Mutations in a nanobody against a ProQ/FinO family protein

The target is a ProQ/FinO family protein from Morganellaceae.

Target sequence: MAKHWTIFNEPEAKPLMIGIKEVMIAEVKDKGLDIPESHIKQGLRSYISRKTYLKALTLGGNRFDMNGRPKGEITPQQQALAKQMLVEWAKKIAM

Starting nanobody, numbered sequentially along the chain: QLQLVESGGGLVQPGGSLRLSCEASGFTDGLDNVGWYRQAPGKQRELVAFIPFFGIPVYADSVKGRFTISRDNAKNTVYLQMNSLRPEDTAIYYCATDEDDPGLFSEEYAYWGKGTPVTVSS

Predicted starting complex, target first:
């Protein structure tokens, strides 16, 4: 996954577009890539579960496809939820 | 084909408890991120509790300390335990899921249940 789409190796996490899994699966089929659908799912879950990804959502702004192109935005509701989750994350560590 | 079915709603006195269930069918990899929402008559739907696939659940301020969201992945079910219920908790409660959503939750792309009514009245 990261060898084909370099966005996943970048030091700062980027918010991903809604529907990115389906777009990634479609590219794998279109280009005949040797990337199982299960690896796409697992890789996306790993990427979006990172604290750095959650922090990126709290900043708002654009979402990106797997090629780094802007595709949609983080809504104010999503931004607020990310902030709540980051606060809860910090509380659990402090306890 | 893909379905979420809420259950466990009903009529309860203030101070009482209810446990809502959200059972999923047709989801091949089970539930991912799940939210419980509620909508009272004449009001906008609001998030009550959210359980991400990874991470810590979050709650609306109005329900913190009274409601607990949990999941049983073996049964493909998410629960909302509601304690110390108040009349202002009266609403139709919906569960919703965004399978593999890379953002937290998009109401536009969510799968929604039909809802289960909860009435808290003396």
């Amino acid at each position: 996954m990261a060898k084909h789409w370099t966005i996943f190796n970048e030091p700062e996490a980027k918010p991903l577009m809604i529907g990115i899994k389906e777009v990634m699966i479609a590219e794998v089929k279109d280009k005949g890539l040797d990337i199982p659908e299960s690896h796409i799912k697992q890789g996306l879950r790993s990427y979006i579960s990172r604290k750095t990804y959650l922090k990126a959502l709290t900043l708002g702004g654009n979402r990106f496809d797997m090629n780094g192109r802007p595709k949609g935005e983080i809504t104010p509701q999503q931004q607020a939820l990310a902030k709540q989750m980051l606060v809860e994350w910090a509380k659990k560590i402090a306890m | 084909q893909l379905q979420l079915v809420e259950s466990g709603g009903g009529l309860v006195q203030p101070g009482g408890s209810l446990r809502l269930s959200c059972e999923a069918s047709g989801f091949t990899d089970g539930l991912d991120n799940v939210g419980w929402y509620r909508q009272a008559p004449g009001k906008q739907r609001e998030l009550v509790a959210f359980i991400p696939f990874f991470g810590i659940p979050v709650y609306a301020d109005s329900v913190k300390g009274r409601f607990t969201i949990s999941r049983d992945n073996a049964k493909n079910t998410v629960y909302l335990q509601m304690n110390s219920l108040r009349p202002e908790d009266t609403a139709i409660y919906y569960c919703a899921t965004d399978e593999d959503d890379p953002g937290l939750f998009s109401e536009e792309y969510a799968y929604w249940g039909k809802g289960t009514p909860v009435t808290v009245s003396s």

Every structure and binding outcome described here is computed rather than measured.

The first mutant carries D29Y in CDR1, replacing an aspartate that forms a salt bridge with target K41. The mutation is predicted to be beneficial and is kept. The tyrosine still lies against K41, and binder F53 gains contact with target I48 and S49, so better packing may outweigh the lost charge pair.

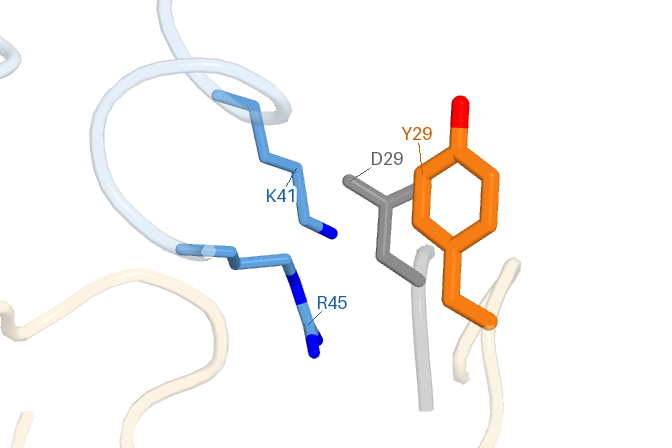
D29Y beside target K41 and R45, with the old side chain gray, the new one orange and target residues blue. In every panel, a dashed line is a polar contact in that particular model; the discussion ignores those that don't recur across predictions.

V58F, E107Y and E108V come together. In CDR2, V58 rests on target L81, Q84 and M85, while the two CDR3 glutamates only graze target Q77 and I18, respectively. Predicted affinity is far lower than for the best design so far. No reliable binding pose emerges; crowding by F58 is plausible, but the three effects cannot be separated.

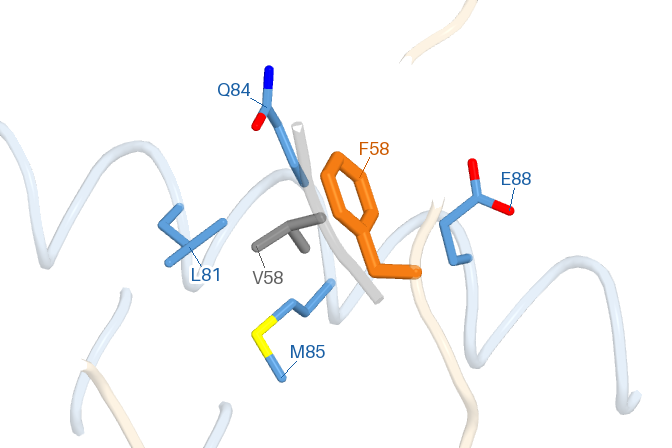
V58F with target L81, Q84, M85 and E88.

F53D puts an acid in place of a CDR2 ring that lies across target R45, I48 and S49. It is predicted to be strongly deleterious. The nanobody cannot be placed with confidence, perhaps because a short, charged side chain cannot cover the surface the ring does.

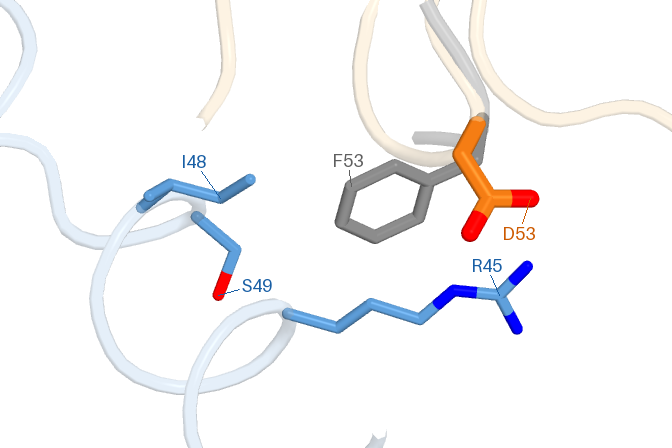
F53D with target R45, I48 and S49.

The next mutant combines Y59F, F105Y and E108D. Binder Y59 has a backbone hydrogen bond with target Q84, F105 sits against target Q78, L81, A82 and M85, and E108 brushes target I18. The combination comes out behind in the prediction. Its pose is uncertain, leaving no contacts to show which mutation is responsible.

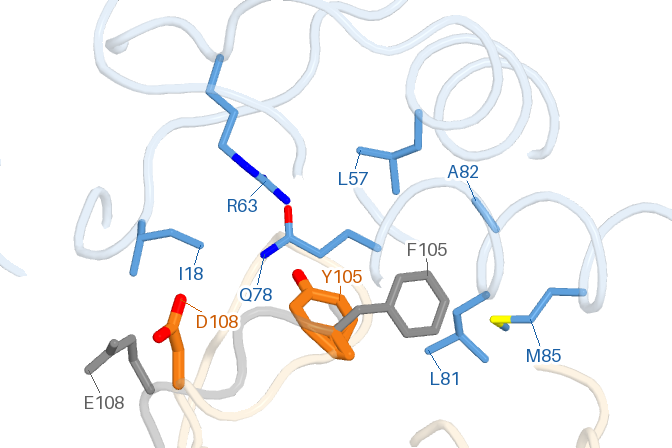
F105Y and E108D with target residues including I18, Q78, L81 and M85.

P102S replaces a CDR3 proline that touches target I20 and I48 and has a backbone hydrogen bond with target Y53. It is predicted to stabilize the complex and is carried forward. Serine keeps that bond, meets target L16 and adds hydrogen bonding to target R63. The pose also shifts, pairing binder D32 with target K41 and drawing binder F53 off target I48 and S49, so the gain may reflect both new polar bonds and a reseated interface.

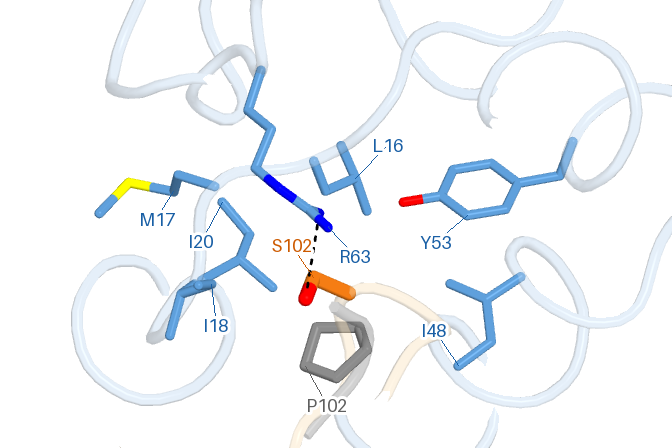
P102S with target residues including L16, I20, I48, Y53 and R63.

F105L changes a CDR3 residue that, in the shifted pose, only skims target Q78. This mutant is expected to be a stronger binder and becomes the best design so far. L105 makes a backbone hydrogen bond with Q78, while binder L47 and L104 reach target L81 and M85, respectively. The smaller side chain may let its neighbors settle closer.

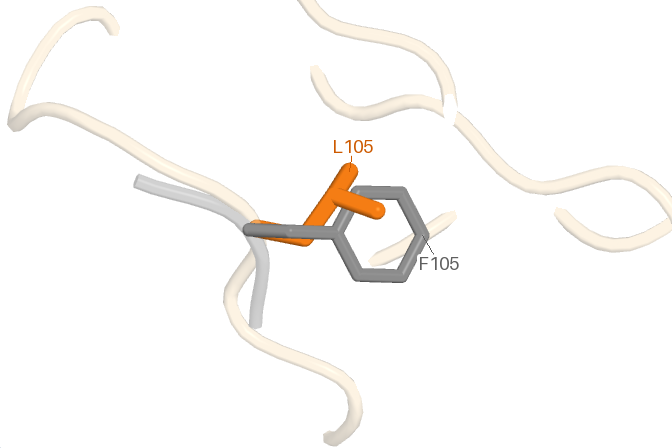
F105L, with no target residue near enough to be drawn.

Y29S removes a ring that leans on target S38 and K41, at a position with a backbone hydrogen bond to target R45. Predicted affinity is lower. Serine holds no lasting contact with the target and is probably too small to span the gap.

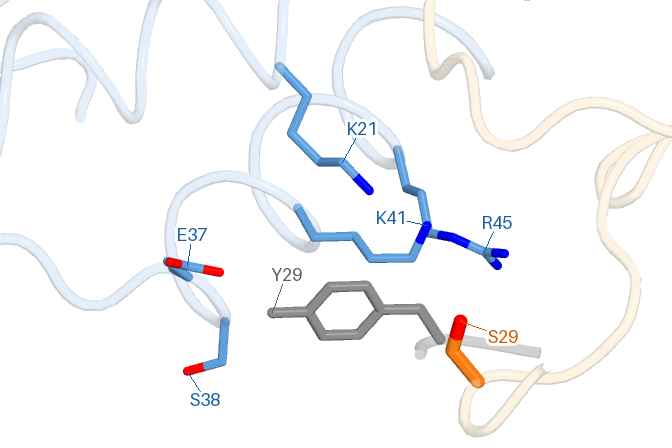
Y29S with target K21, E37, S38, K41 and R45.

F54Y adds a hydroxyl to the CDR2 ring that rests on target S49. The change is predicted to be neutral, and F54 stays. Tyrosine makes the same contact, suggesting that the hydroxyl neither finds a partner nor gets in the way.

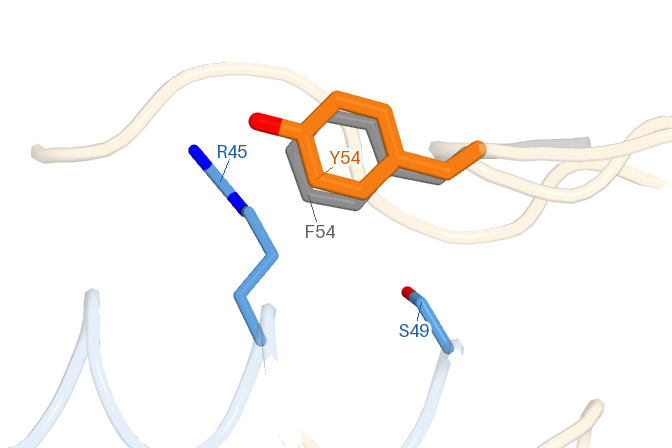
F54Y with target R45 and S49.

In F53E, glutamate replaces a ring that now lies against target R45 alone. The mutation is predicted to destabilize the complex. E53 stays against R45 and forms a salt bridge with it, while binder L105 loses its bond to target Q78. A charge pair here seems to be worth less than an aromatic face on the arginine.

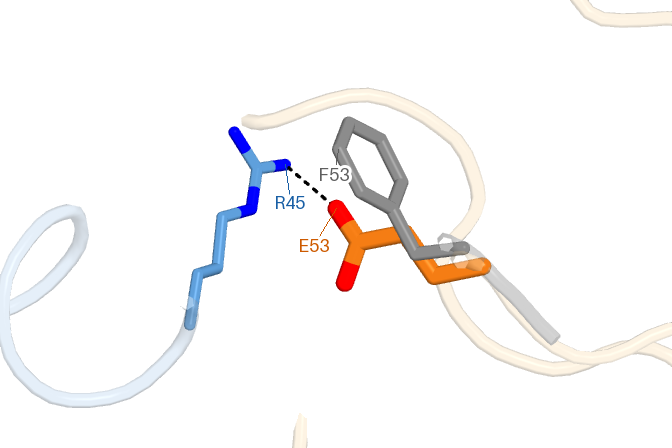
F53E with target R45.

F53R, G103R and E107Q are tried as a set. Binder F53 contacts target R45, G103 lightly touches target I48 and Y53, and E107 has no consistent partner. The mutant comes out far behind in the prediction. No dependable pose is found; repulsion between R53 and target R45, or crowding at binder position 103, could contribute, but neither is isolated.

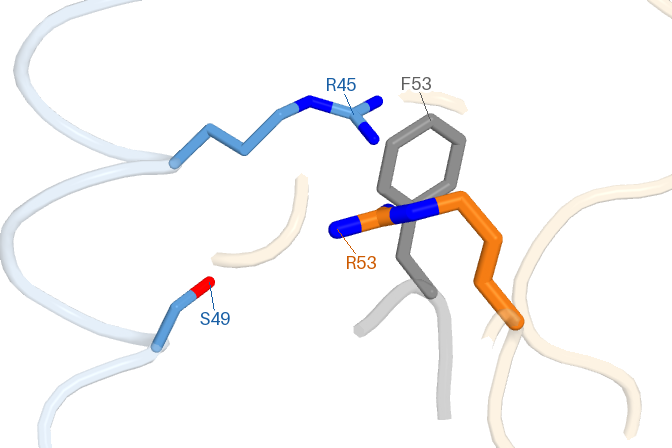
F53R with target R45 and S49.

Another mutant joins Y29D, D101G and L105F. Binder Y29 contacts target S38, K41 and R45, D101 touches target L44 and pairs with K41, and L105 bonds to target Q78. It is expected to be a weaker binder. D29 loses S38, G101 and F105 make only glancing contacts, and K41 loses its salt bridges to binder D101 and D32. New backbone bonds from CDR1 to K41 apparently do not compensate, though no single mutation can be blamed.

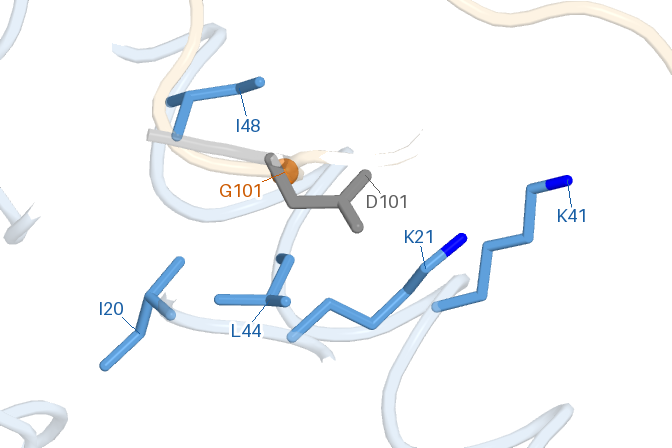
D101G with target I20, K21, K41, L44 and I48.

L104A trims a CDR3 leucine nestled among target L57, Q78, L81, A82 and M85. It is predicted to be deleterious. Alanine only grazes target I18, R63 and Q78, and backbone hydrogen bonds to target Q78 and Q84 disappear. A methyl group is probably too little for this largely hydrophobic patch.

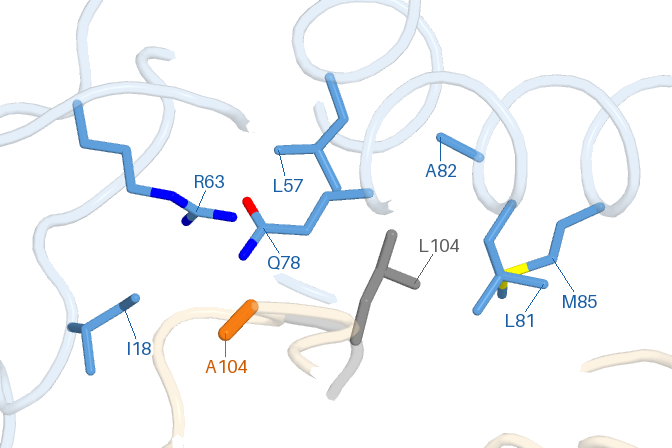
L104A with target residues including L57, Q78, L81, A82 and M85.

D101E lengthens the CDR3 acid that touches target L44 and forms a salt bridge with target K41. Predicted affinity is much lower. Glutamate pairs with both target K21 and K41, but binder D100 ends up near the like charge of target E22, and binder Y29 loses target S38 and R45. The extra length may displace the loops, although the contacts do not fully explain so large a loss.

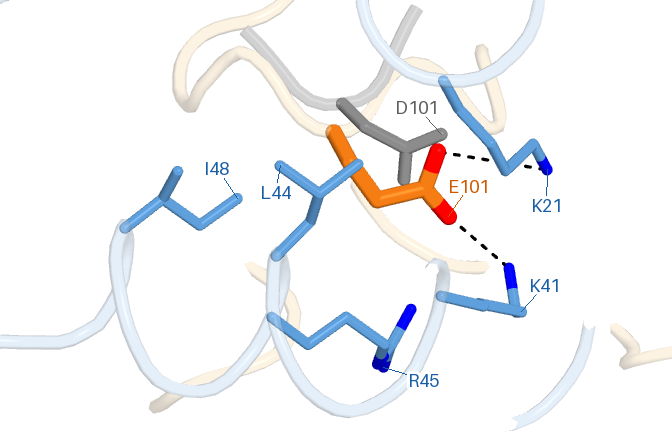
D101E with target K21, K41, L44, R45 and I48.

F53A takes away the ring that lies on target R45. The prediction puts this mutant behind the best design so far. Alanine keeps no steady contact, and binder Y29 and L47 lose target S38 and L81, respectively, which again suggests that the ring helps seat the nanobody.

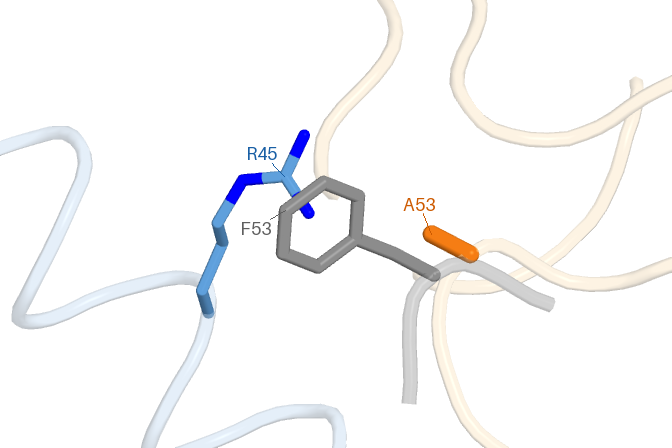
F53A with target R45.

P52A, P57A and L104V arrive together. In CDR2, P52 rests on target M85 and P57 brushes target E88, while L104 fills the patch around target L57, L81 and M85. The mutant comes out ahead in the prediction, and all three mutations are kept. The alanines touch the target only lightly and V104 retains just Q78 and L81, but binder F53 regains target I48 and S49, and binder L31 gains a backbone hydrogen bond with target R45. The benefit may lie in how the loops settle, and it cannot be assigned to one mutation.

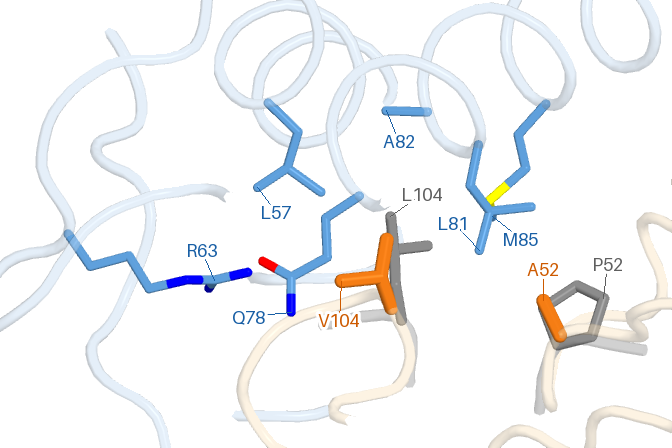
L104V and P52A with target L57, R63, Q78, L81, A82 and M85.

G103I adds a branched side chain where glycine just reaches target I48, Y53, L57 and M85. It is predicted to destabilize the complex greatly. Isoleucine does pack against Y53, L57 and M85, so the contacts alone do not explain the result. The loop may need the small size or backbone freedom of glycine.

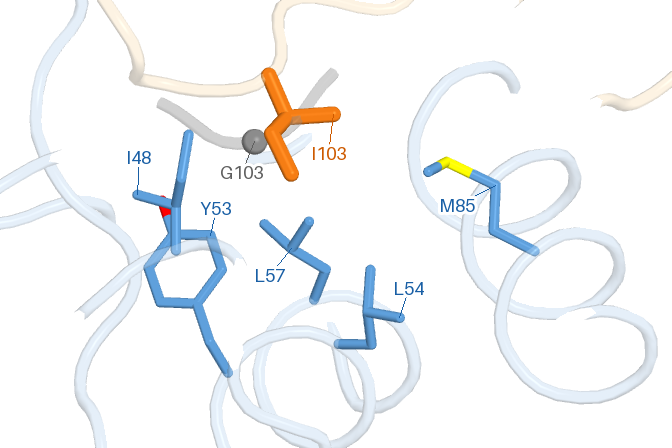
G103I with target I48, Y53, L54, L57 and M85.

D32E extends the CDR1 acid that bridges target K41 and R45. Predicted affinity is about unchanged, and D32 stays. Both salt bridges survive, which may be why the longer acid is tolerated despite losses elsewhere, including the pairing of binder E99 with target K21.

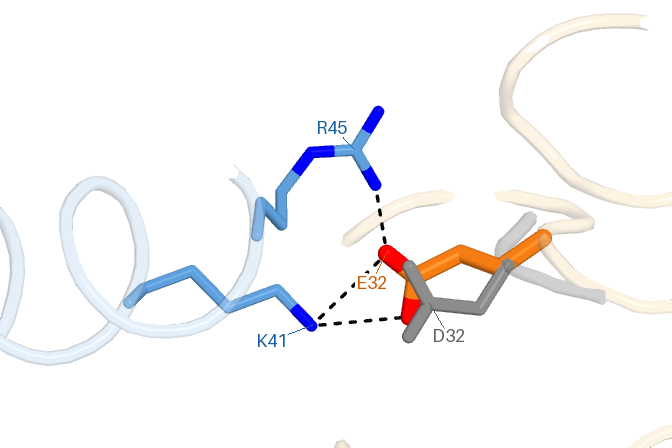
D32E with target K41 and R45.

Y29D restores the starting aspartate where tyrosine lies along target E37, S38 and K41 and has a backbone hydrogen bond with target R45. The mutant is expected to bind more weakly. D29 scarcely reaches K41 and binder L31 loses its bond to R45, consistent with the ring holding CDR1 against this helix.

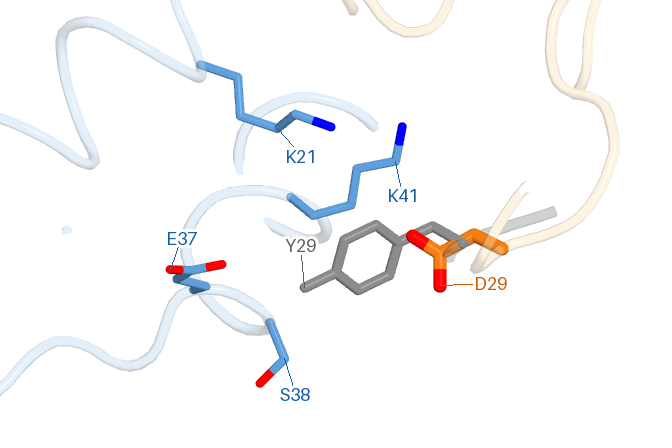
Y29D with target K21, E37, S38 and K41.

The best design overall carries D29Y, P52A, P57A, P102S, L104V and F105L. It comes out far ahead of the start in the prediction, and its interface is modelled with moderate confidence.

Final sequence: QLQLVESGGGLVQPGGSLRLSCEASGFTYGLDNVGWYRQAPGKQRELVAFIAFFGIAVYADSVKGRFTISRDNAKNTVYLQMNSLRPEDTAIYYCATDEDDSGVLSEEYAYWGKGTPVTVSS

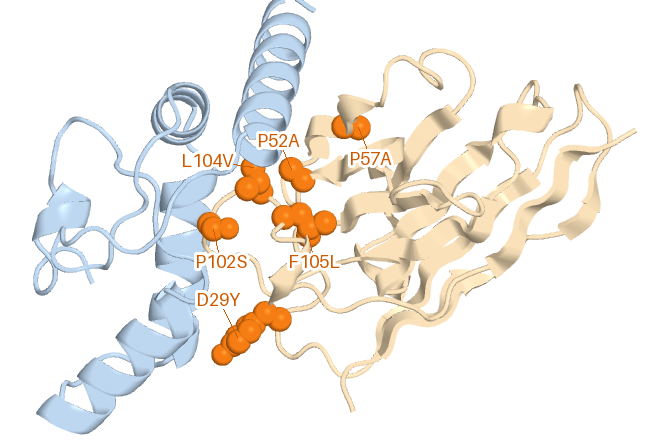
The final complex, with the target pale blue, the binder pale orange and side chains that differ from the start as orange spheres.

Along the target surface from E37 to S49, the predictions favor aromatic rings combined with well-placed acids. Binder Y29 covers target E37, S38 and K41, and binder F53 covers target R45, I48 and S49. Either acid at binder position 32 pairs with target K41 and R45, whereas position 101 favors the shorter aspartate. Around target L81 and M85, the modelled interface is mostly hydrophobic, carried by binder F50, F54, I56, V58 and a leucine or valine at 104. Elsewhere in CDR3, the predictions favor serine at 102, bonded to target Y53 and R63, glycine at 103, and leucine over phenylalanine at 105.

They disfavor small or acidic residues at binder positions 29 and 53, glutamate at 101, bulk at 103 and alanine at 104, even where the mutation brings an extra salt bridge or more packing.